Student: The target is a Streptomyces acyl carrier protein, and its largely helical site mixes greasy side chains with acidic ones. How does a nanobody cover the first kind without stranding the second away from water?

Target: MDTPASPQSPRTASPQAPGTSDLITGMLVDKFEVDRAAVTPDALMTDLLVDSLMAVELAVTLKDELKVVVTEDELRELPFAEFASRVDGRRGR

Starting nanobody: QVQLVETGGGLVQAGGSLRLSCAASGNTFSIIAMGWYRQAPGKQRELVAAISIDGRTLYADSVQGRFTISRDNAKNAVYLQMNSLTPEDTAVYFCNAFLSDPSSGNALLFYWGQGTQVTVSS

This is the structural model for those sequences.
């Protein structure tokens, strides 16, 4: 008897809201025309935001839409996955 | 603390020009960029133009070629020359300043002016 894909759990029947990674990916793609395929967990934020003014505009967007403040160092030094994790941890705070 | 004071808004006929000015005062040494955003009634605030301390610029597509942002680094001032105005440019225009604040762990902070109304009549 196999165990069917048990992690199929509609028990959490409300996860329609996009996660923080998906929200940030959408911002990058929609506002800055970043190639969605380039937004991988290991991609450096500084490589995705090739212009320092794009980084500034992302910071404004994160404050306006998610109420999250980020640092210059985070935008310059972090890969996407770690950046998104830090933003996620600050939401609702 | 940074305080921003905008001037230059007003009523202008379509095809006309306006020049907006914004001066920053206070603890301005941490400013890394300044810019202009605008907000029309019922719309979200949108970037119009930004300029970094080293002179690099960014423009919204809708204003490219018509608007020019410039900066006087000695005065911590930014200017927006707005040419070929159309009624779609009608909005409140906000100056902003972007700071990397060392006393807050290089948190990116934003200061906004009070806004200046630009109204373009047809």
């Amino acid at each position: 008897m196999d165990t069917p894909a048990s992690p199929q759990s509609p028990r959490t029947a409300s996860p329609q809201a996009p996660g923080t990674s998906d929200l940030i990916t959408g911002m990058l793609v929609d506002k800055f025309e970043v190639d969605r395929a380039a937004v991988t967990p290991d991609a450096l934020m500084t490589d995705l935001l090739v212009d320092s003014l794009m980084a500034v505009e992302l910071a404004v967007t994160l404050k306006d839409e998610l109420k999250v403040v980020v640092t210059e160092d985070e935008l310059r030094e972090l890969p996407f996955a770690e950046f998104a994790s830090r933003v996620d941890g600050r939401r609702g705070r | 603390q940074v305080q921003l004071v905008e001037t230059g808004g007003g009523l202008v006929q379509a095809g006309g020009s306006l020049r907006l000015s914004c001066a920053a005062s206070g603890n301005t040494f941490s400013i890394i960029a300044m810019g202009w955003y605008r907000q029309a009634p019922g719309k979200q605030r949108e970037l119009v133009a930004a300029i970094s301390i080293d002179g690099r610029t960014l423009y919204a597509d809708s204003v490219q070629g018509r608007f020019t942002i410039s900066r006087d680094n000695a005065k911590n001032a930014v200017y927006l020359q707005m040419n070929s105005l159309t009624p779609e440019d009608t909005a409140v225009y906000f100056c902003n300043a972007f700071l990397s604040d060392p006393s807050s762990g290089n948190a990116l902070l934003f200061y906004w002016g009070q806004g200046t109304q630009v109204t373009v009549s047809s």

Tutor: Initially, the binder's CDR3 loop covers target Val56, Ala59 and Val60, while binder Arg45 and Arg56 pair with target Asp64 and Asp51. Every structure and effect on binding here comes from computation, not experiment. Numbering is sequential along each chain. Mutated residues are always the binder's, and the partners they touch are the target's.

Student: Asn106 hydrogen-bonds to Asp73 and the Glu72 backbone. Leu108 rests on Ala59, Thr71 and Glu72, with a backbone bond to Val70. What is the verdict on Asn106 to Thr with Leu108 to Glu: tighter, looser or the same?

Tutor: Looser, by prediction. The mutant has no reliable pose, but a carboxylate probably sits poorly on a partly nonpolar patch beside acidic Glu72.

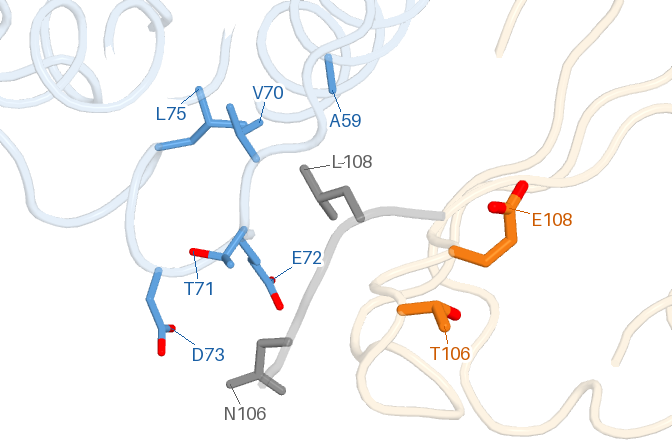
Asn106 to Thr and Leu108 to Glu, overlaid on the earlier pose near target Ala59, Glu72 and Asp73, with old side chains gray, new ones orange and target residues blue. Throughout, dashed lines are the polar contacts of just the one model drawn; only those that persist from model to model count as bonds in the text.

Student: Phe98 covers Val56 and Val60, and Ala107 grazes Val69, Val70 and Thr71. What happens with Phe98 to Leu and Ala107 to Gly?

Tutor: Predicted binding decreases. The pose is too uncertain for contacts to explain it, though glycine may make the loop floppier.

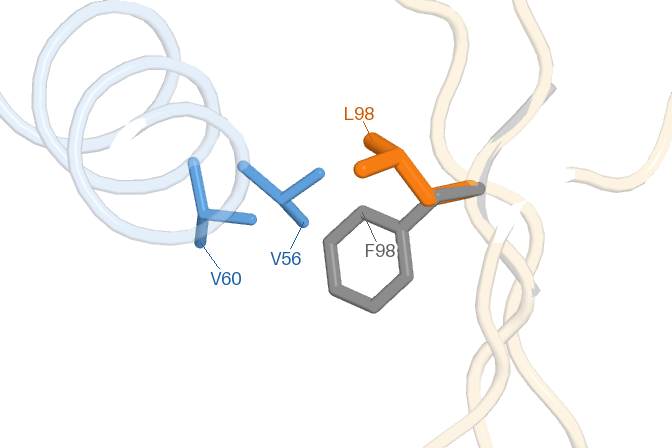
Phe98 to Leu, overlaid on the earlier pose beside target Val56 and Val60.

Student: From those same starting contacts, how does affinity change with Phe98 to Val and Leu108 to Phe?

Tutor: Predicted affinity rises sharply, and this becomes the working design. Val98 keeps only Val56, while Phe108 retains leucine's contacts and adds packing against Val70 and Leu75. Elsewhere, binder Gln44 meets target Glu65, and binder Tyr37 stops packing against target Glu57. The ring plausibly fills its hydrophobic patch better, though this pair cannot separate the two effects.

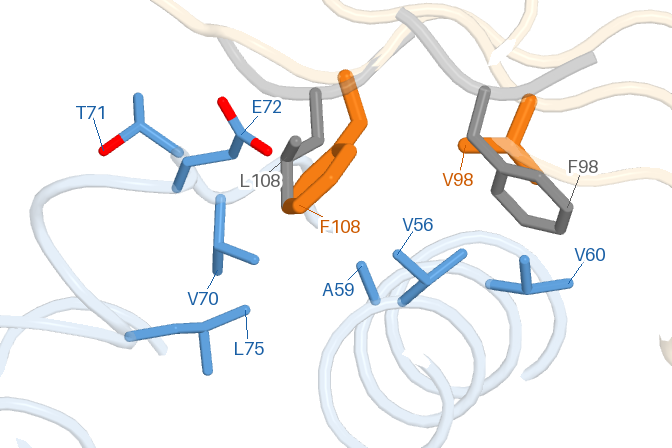
Phe98 to Val and Leu108 to Phe, with target Val56, Val60, Val70 and Leu75.

Student: Val98 now sits on Val56. Does Val98 to Trp bind more tightly than the working design?

Tutor: No, modelled binding is much weaker. Tryptophan reaches both Val56 and Val60, but binder Gln44 loses target Glu65. Its bulk may shift how the nanobody sits, outweighing the added contact.

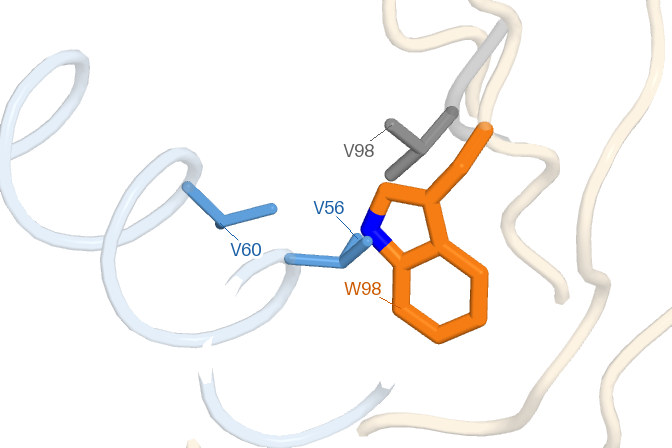
Val98 to Trp, beside target Val56 and Val60.

Student: Ile32, in CDR1, only brushes Val56 and Glu72. True or false: Ile32 to Met changes binding very little.

Tutor: False; predicted binding improves, and Met32 joins the working design. It lies against Glu72, perhaps because a longer, unbranched chain reaches that residue more easily.

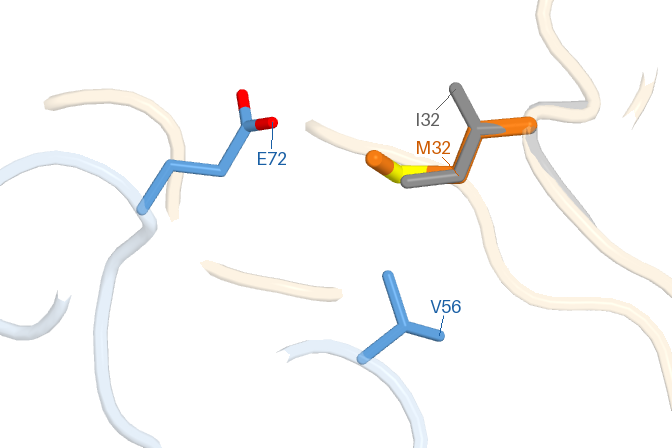
Ile32 to Met, near target Val56 and Glu72.

Student: Phe108 contacts Ala59, Val70, Thr71, Glu72 and Leu75, while Phe110 covers Ala59, Val60 and Lys63. With Phe108 to Leu and Phe110 to Tyr, does the nanobody bind more tightly or more loosely?

Tutor: Far more loosely, in the model. Tyr110 adds a hydrogen bond to the Ala59 backbone, but Leu108 gives up packing against Ala59, Val70 and Leu75. The new bond apparently cannot compensate.

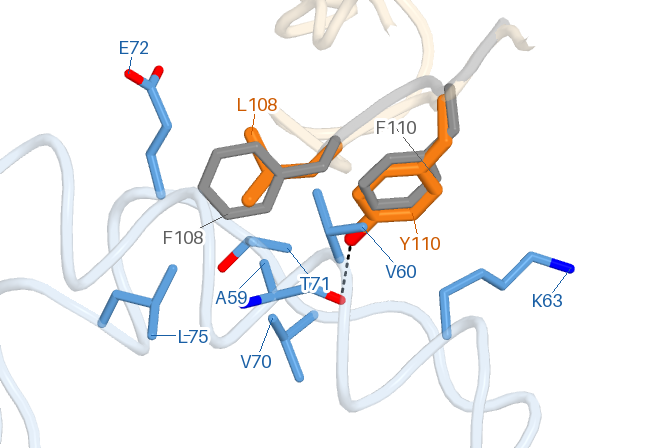
Phe108 to Leu and Phe110 to Tyr, with target Ala59, Val60, Lys63 and Leu75.

Student: Ser100 nestles against Glu72 and hydrogen-bonds to it, and Phe108 fills its patch. Your verdict on Ser100 to Pro with Phe108 to Leu?

Tutor: Looser, as computed. Proline has no hydroxyl and makes no lasting contact, while leucine again covers less. Either loss could contribute.

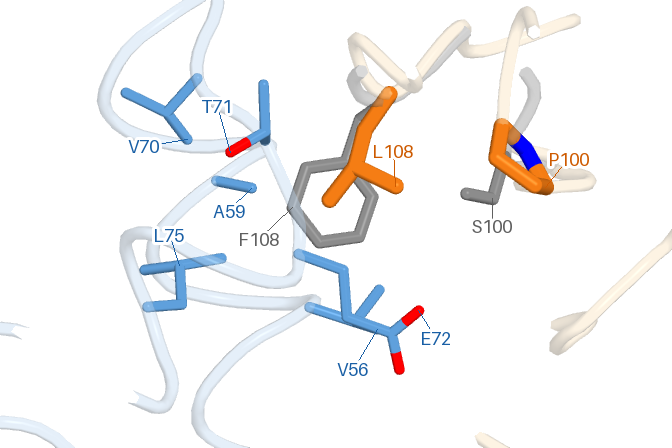
Ser100 to Pro and Phe108 to Leu, near target Ala59, Glu72 and Leu75.

Student: Asn106 now leans on Glu72 and bonds to its backbone, and Phe108 touches it too. What happens with Asn106 to Gly and Phe108 to Leu?

Tutor: Expected binding decreases greatly. Gly106 only skims Thr71 and Glu72, and Leu108 keeps just Glu72. Both backbone bonds disappear, suggesting that this stretch of loop loses its alignment with the target.

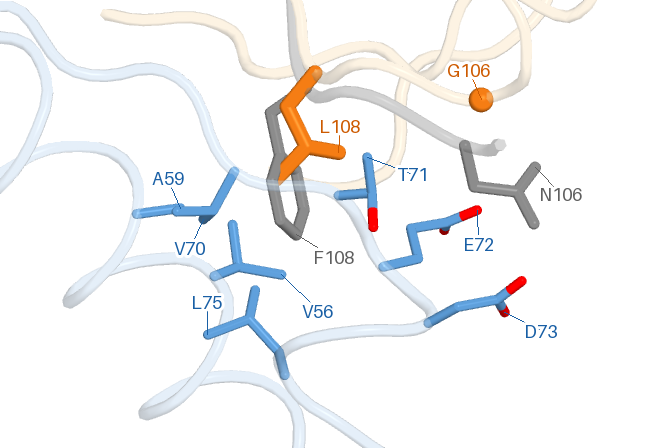
Asn106 to Gly and Phe108 to Leu, with target Val70, Thr71 and Glu72.

Student: Binder Ser52, in CDR2, grazes Leu53, and Phe108 spans Ala59 and Leu75. Describe the effect of Ser52 to Arg with Phe108 to Trp.

Tutor: Predicted affinity falls steeply. Arg52 touches Leu53 and hydrogen-bonds to the target's own Ser52, but approaches positive Arg76. Trp108 gains Ala55 and Val56 while losing packing against Val70 and Thr71. Repulsion, an oversized ring or both may be responsible.

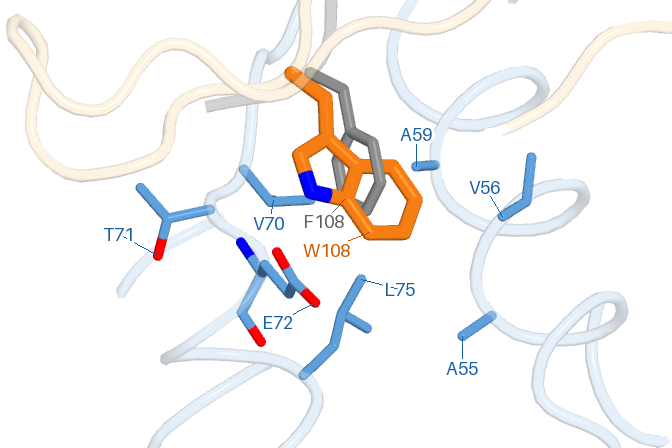
Phe108 to Trp, among target Ala55, Val56, Ala59, Val70 and Leu75.

Student: With Phe108 on that same patch, does Phe108 to Leu alone bind more tightly?

Tutor: No, computed binding is far weaker. Leucine keeps the backbone bond to Val70 but loses packing against Ala59, Val70 and Leu75, and binder Asn106 stops leaning on target Glu72. This isolates position 108, whose ring seems both to fill the patch and to steady the loop.

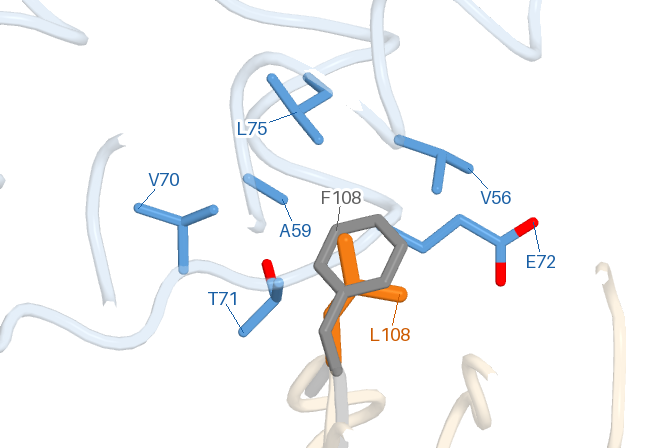
Phe108 to Leu, with target Ala59, Val70, Glu72 and Leu75.

Student: Leu99 has no lasting target contact, unlike Phe108. True or false: Leu99 to Ile with Phe108 to Leu changes little.

Tutor: False; predicted binding deteriorates. Ile99 stays out of contact and Leu108 covers less. Binder Asn106 trades packing against Glu72 for a hydrogen bond to target Asp73, which might soften the loss.

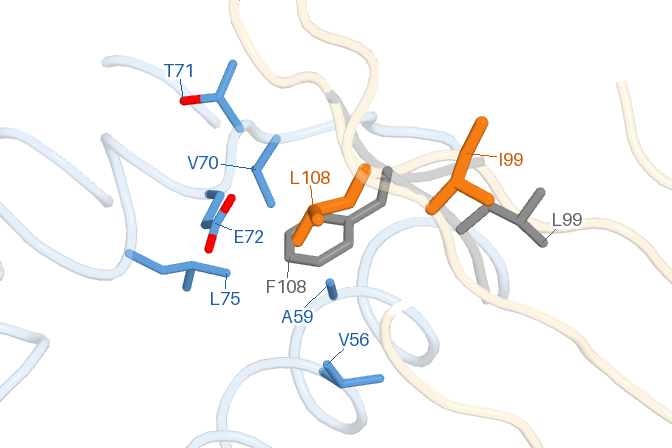
Leu99 to Ile and Phe108 to Leu, with target Ala59, Val70 and Leu75.

Student: Ala107 lightly touches Val69, Val70 and Thr71, beside the Phe108 patch. Is binding tighter or looser with Ala107 to Gln and Phe108 to Val?

Tutor: Much looser, by prediction. Gln107 settles against Val69, but Val108 no longer packs against Val70 or Leu75. Valine is probably too short to replace the ring.

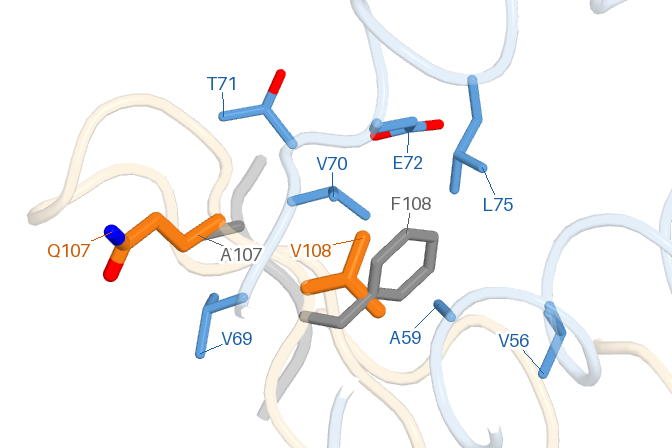
Ala107 to Gln and Phe108 to Val, near target Val69, Val70 and Leu75.

Student: Ile51, in CDR2, scarcely reaches Leu53. What is the verdict on Ile51 to Ala?

Tutor: About the same in the model, so the working design keeps isoleucine. Alanine is equally peripheral, suggesting that this side chain adds little to the interface.

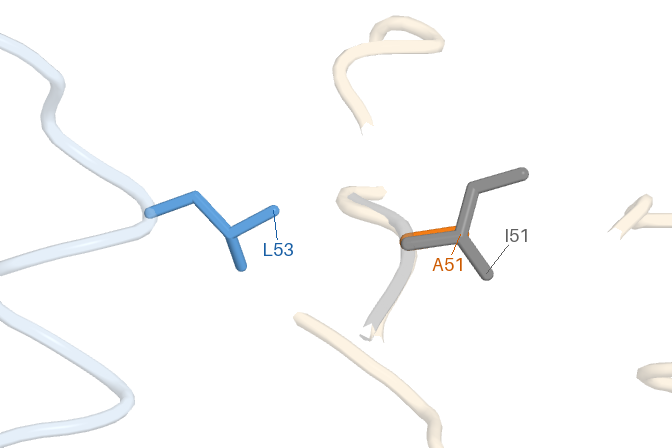
Ile51 to Ala, near target Leu53.

Student: Asn96, early in CDR3, brushes Val60, and Ser100 bonds to Glu72. What happens with Asn96 to Ser and Ser100 to Gly?

Tutor: Predicted binding drops a long way. Neither replacement holds a contact, and binder Asn106 loses its packing against Glu72. The missing Ser100 hydroxyl is a plausible cause, though position 96 may matter too.

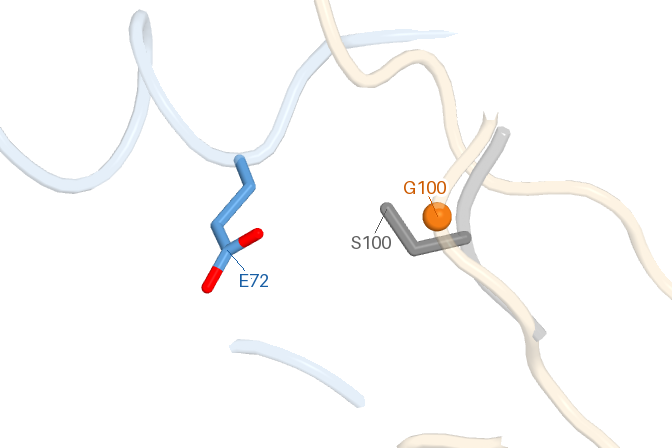
Ser100 to Gly, beside target Glu72.

Student: Binder Ser52 skims Leu53, and Gly105 skims Thr71 and Asp73. How does affinity respond to Ser52 to His with Gly105 to Ala?

Tutor: Predicted affinity falls. His52 presses against Leu53 and Ala105 remains marginal, so the contacts do not explain the decline.

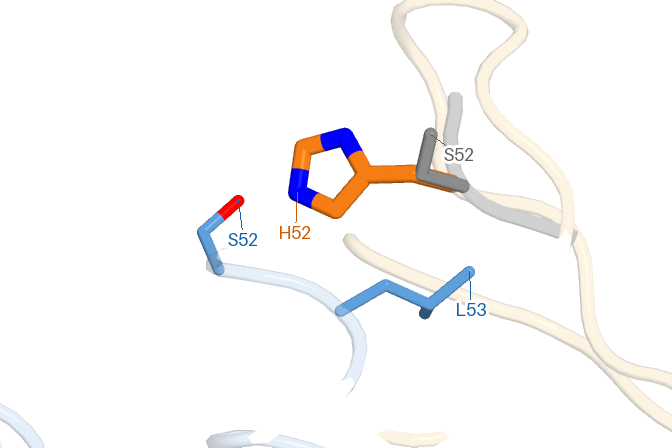
Binder Ser52 to His, beside target Ser52 and Leu53.

Student: Arg56, in CDR2, forms a salt bridge with Asp51, and Asn106 holds Glu72. Does Arg56 to Thr with Asn106 to Lys bind more tightly?

Tutor: Yes, it is predicted to, and both mutations enter the working design. Thr56 only grazes Asp51 and Leu53. Lys106 keeps the Glu72 contacts and forms a salt bridge with Asp73, despite nearby target Arg76. That bridge may outweigh the lost one, but neither mutation appears alone.

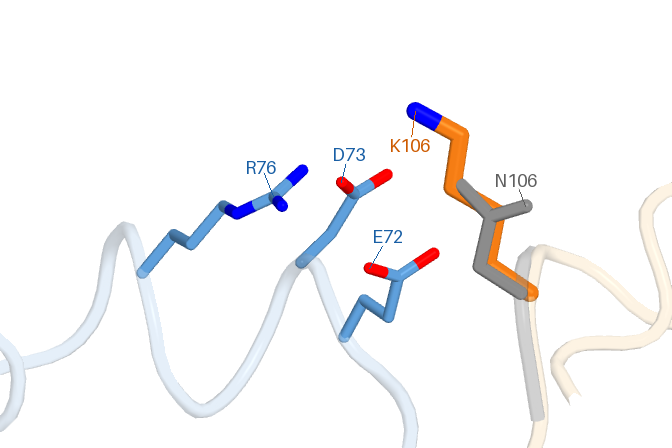
Asn106 to Lys, with target Glu72, Asp73 and Arg76.

Student: Ser100 still bonds to Glu72, and Phe110 covers Ala59, Val60 and Lys63. True or false: Ser100 to Arg with Phe110 to Tyr changes little.

Tutor: False; modelled binding deteriorates severely. Arg100 forms a salt bridge with Glu72, but binder Met32 and Lys106 stop packing there. Tyr110 loses Ala59, and binder Phe108 loses its backbone bond to Val70. The larger side chains may push the loop out of place.

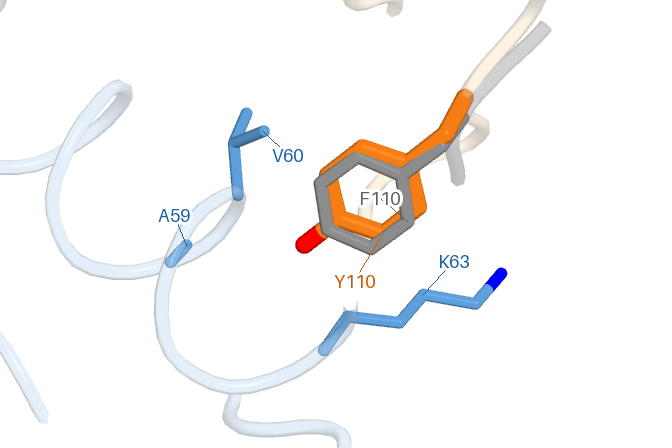
Phe110 to Tyr, with target Ala59, Val60 and Lys63.

Student: Which design comes out best overall?

Tutor: The one carrying Ile32 to Met, Arg56 to Thr, Phe98 to Val, Asn106 to Lys and Leu108 to Phe. Its interface is confidently modelled, and its predicted binding is far better than at the start.

Final nanobody: QVQLVETGGGLVQAGGSLRLSCAASGNTFSIMAMGWYRQAPGKQRELVAAISIDGTTLYADSVQGRFTISRDNAKNAVYLQMNSLTPEDTAVYFCNAVLSDPSSGKAFLFYWGQGTQVTVSS

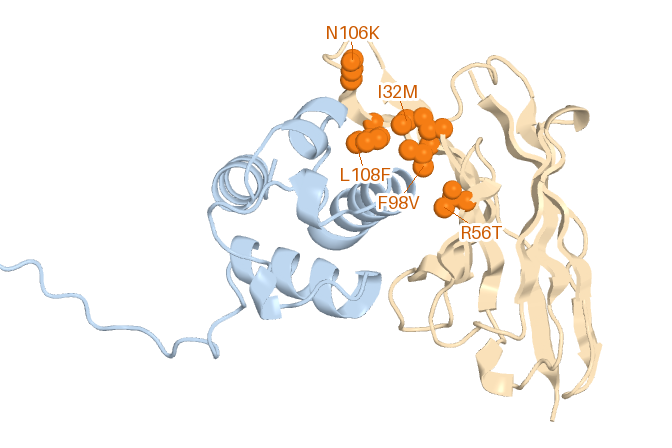
The whole final complex, with the target pale blue, the binder pale orange and side chains that differ from the start as orange spheres.

Student: So what does this target want from a binder?

Tutor: The predictions most clearly favor phenylalanine at binder position 108, reaching target Ala59, Val70 and Leu75. Beside it, compact Val98 and aromatic Phe110 cover target Val56 and Val60. Around target Glu72, they favor flexible Met32, small hydrogen-bonding Ser100, and Lys106, which also pairs with target Asp73. The evidence for positions 100, 106 and 110 comes only from paired mutations. In the binder's framework, Tyr37 and Arg45 supply polar partners for target Glu57 and Asp64.

They disfavor leucine at 108 and tryptophan at 98. Paired mutants also fare poorly with glutamate, valine or tryptophan at 108, tyrosine at 110, bulky residues at 52, or replacements for Ser100. Overall, they favor a snug CDR3 that keeps its backbone bonds to target Val70 and Glu72, with new polar contacts added only where that fit survives.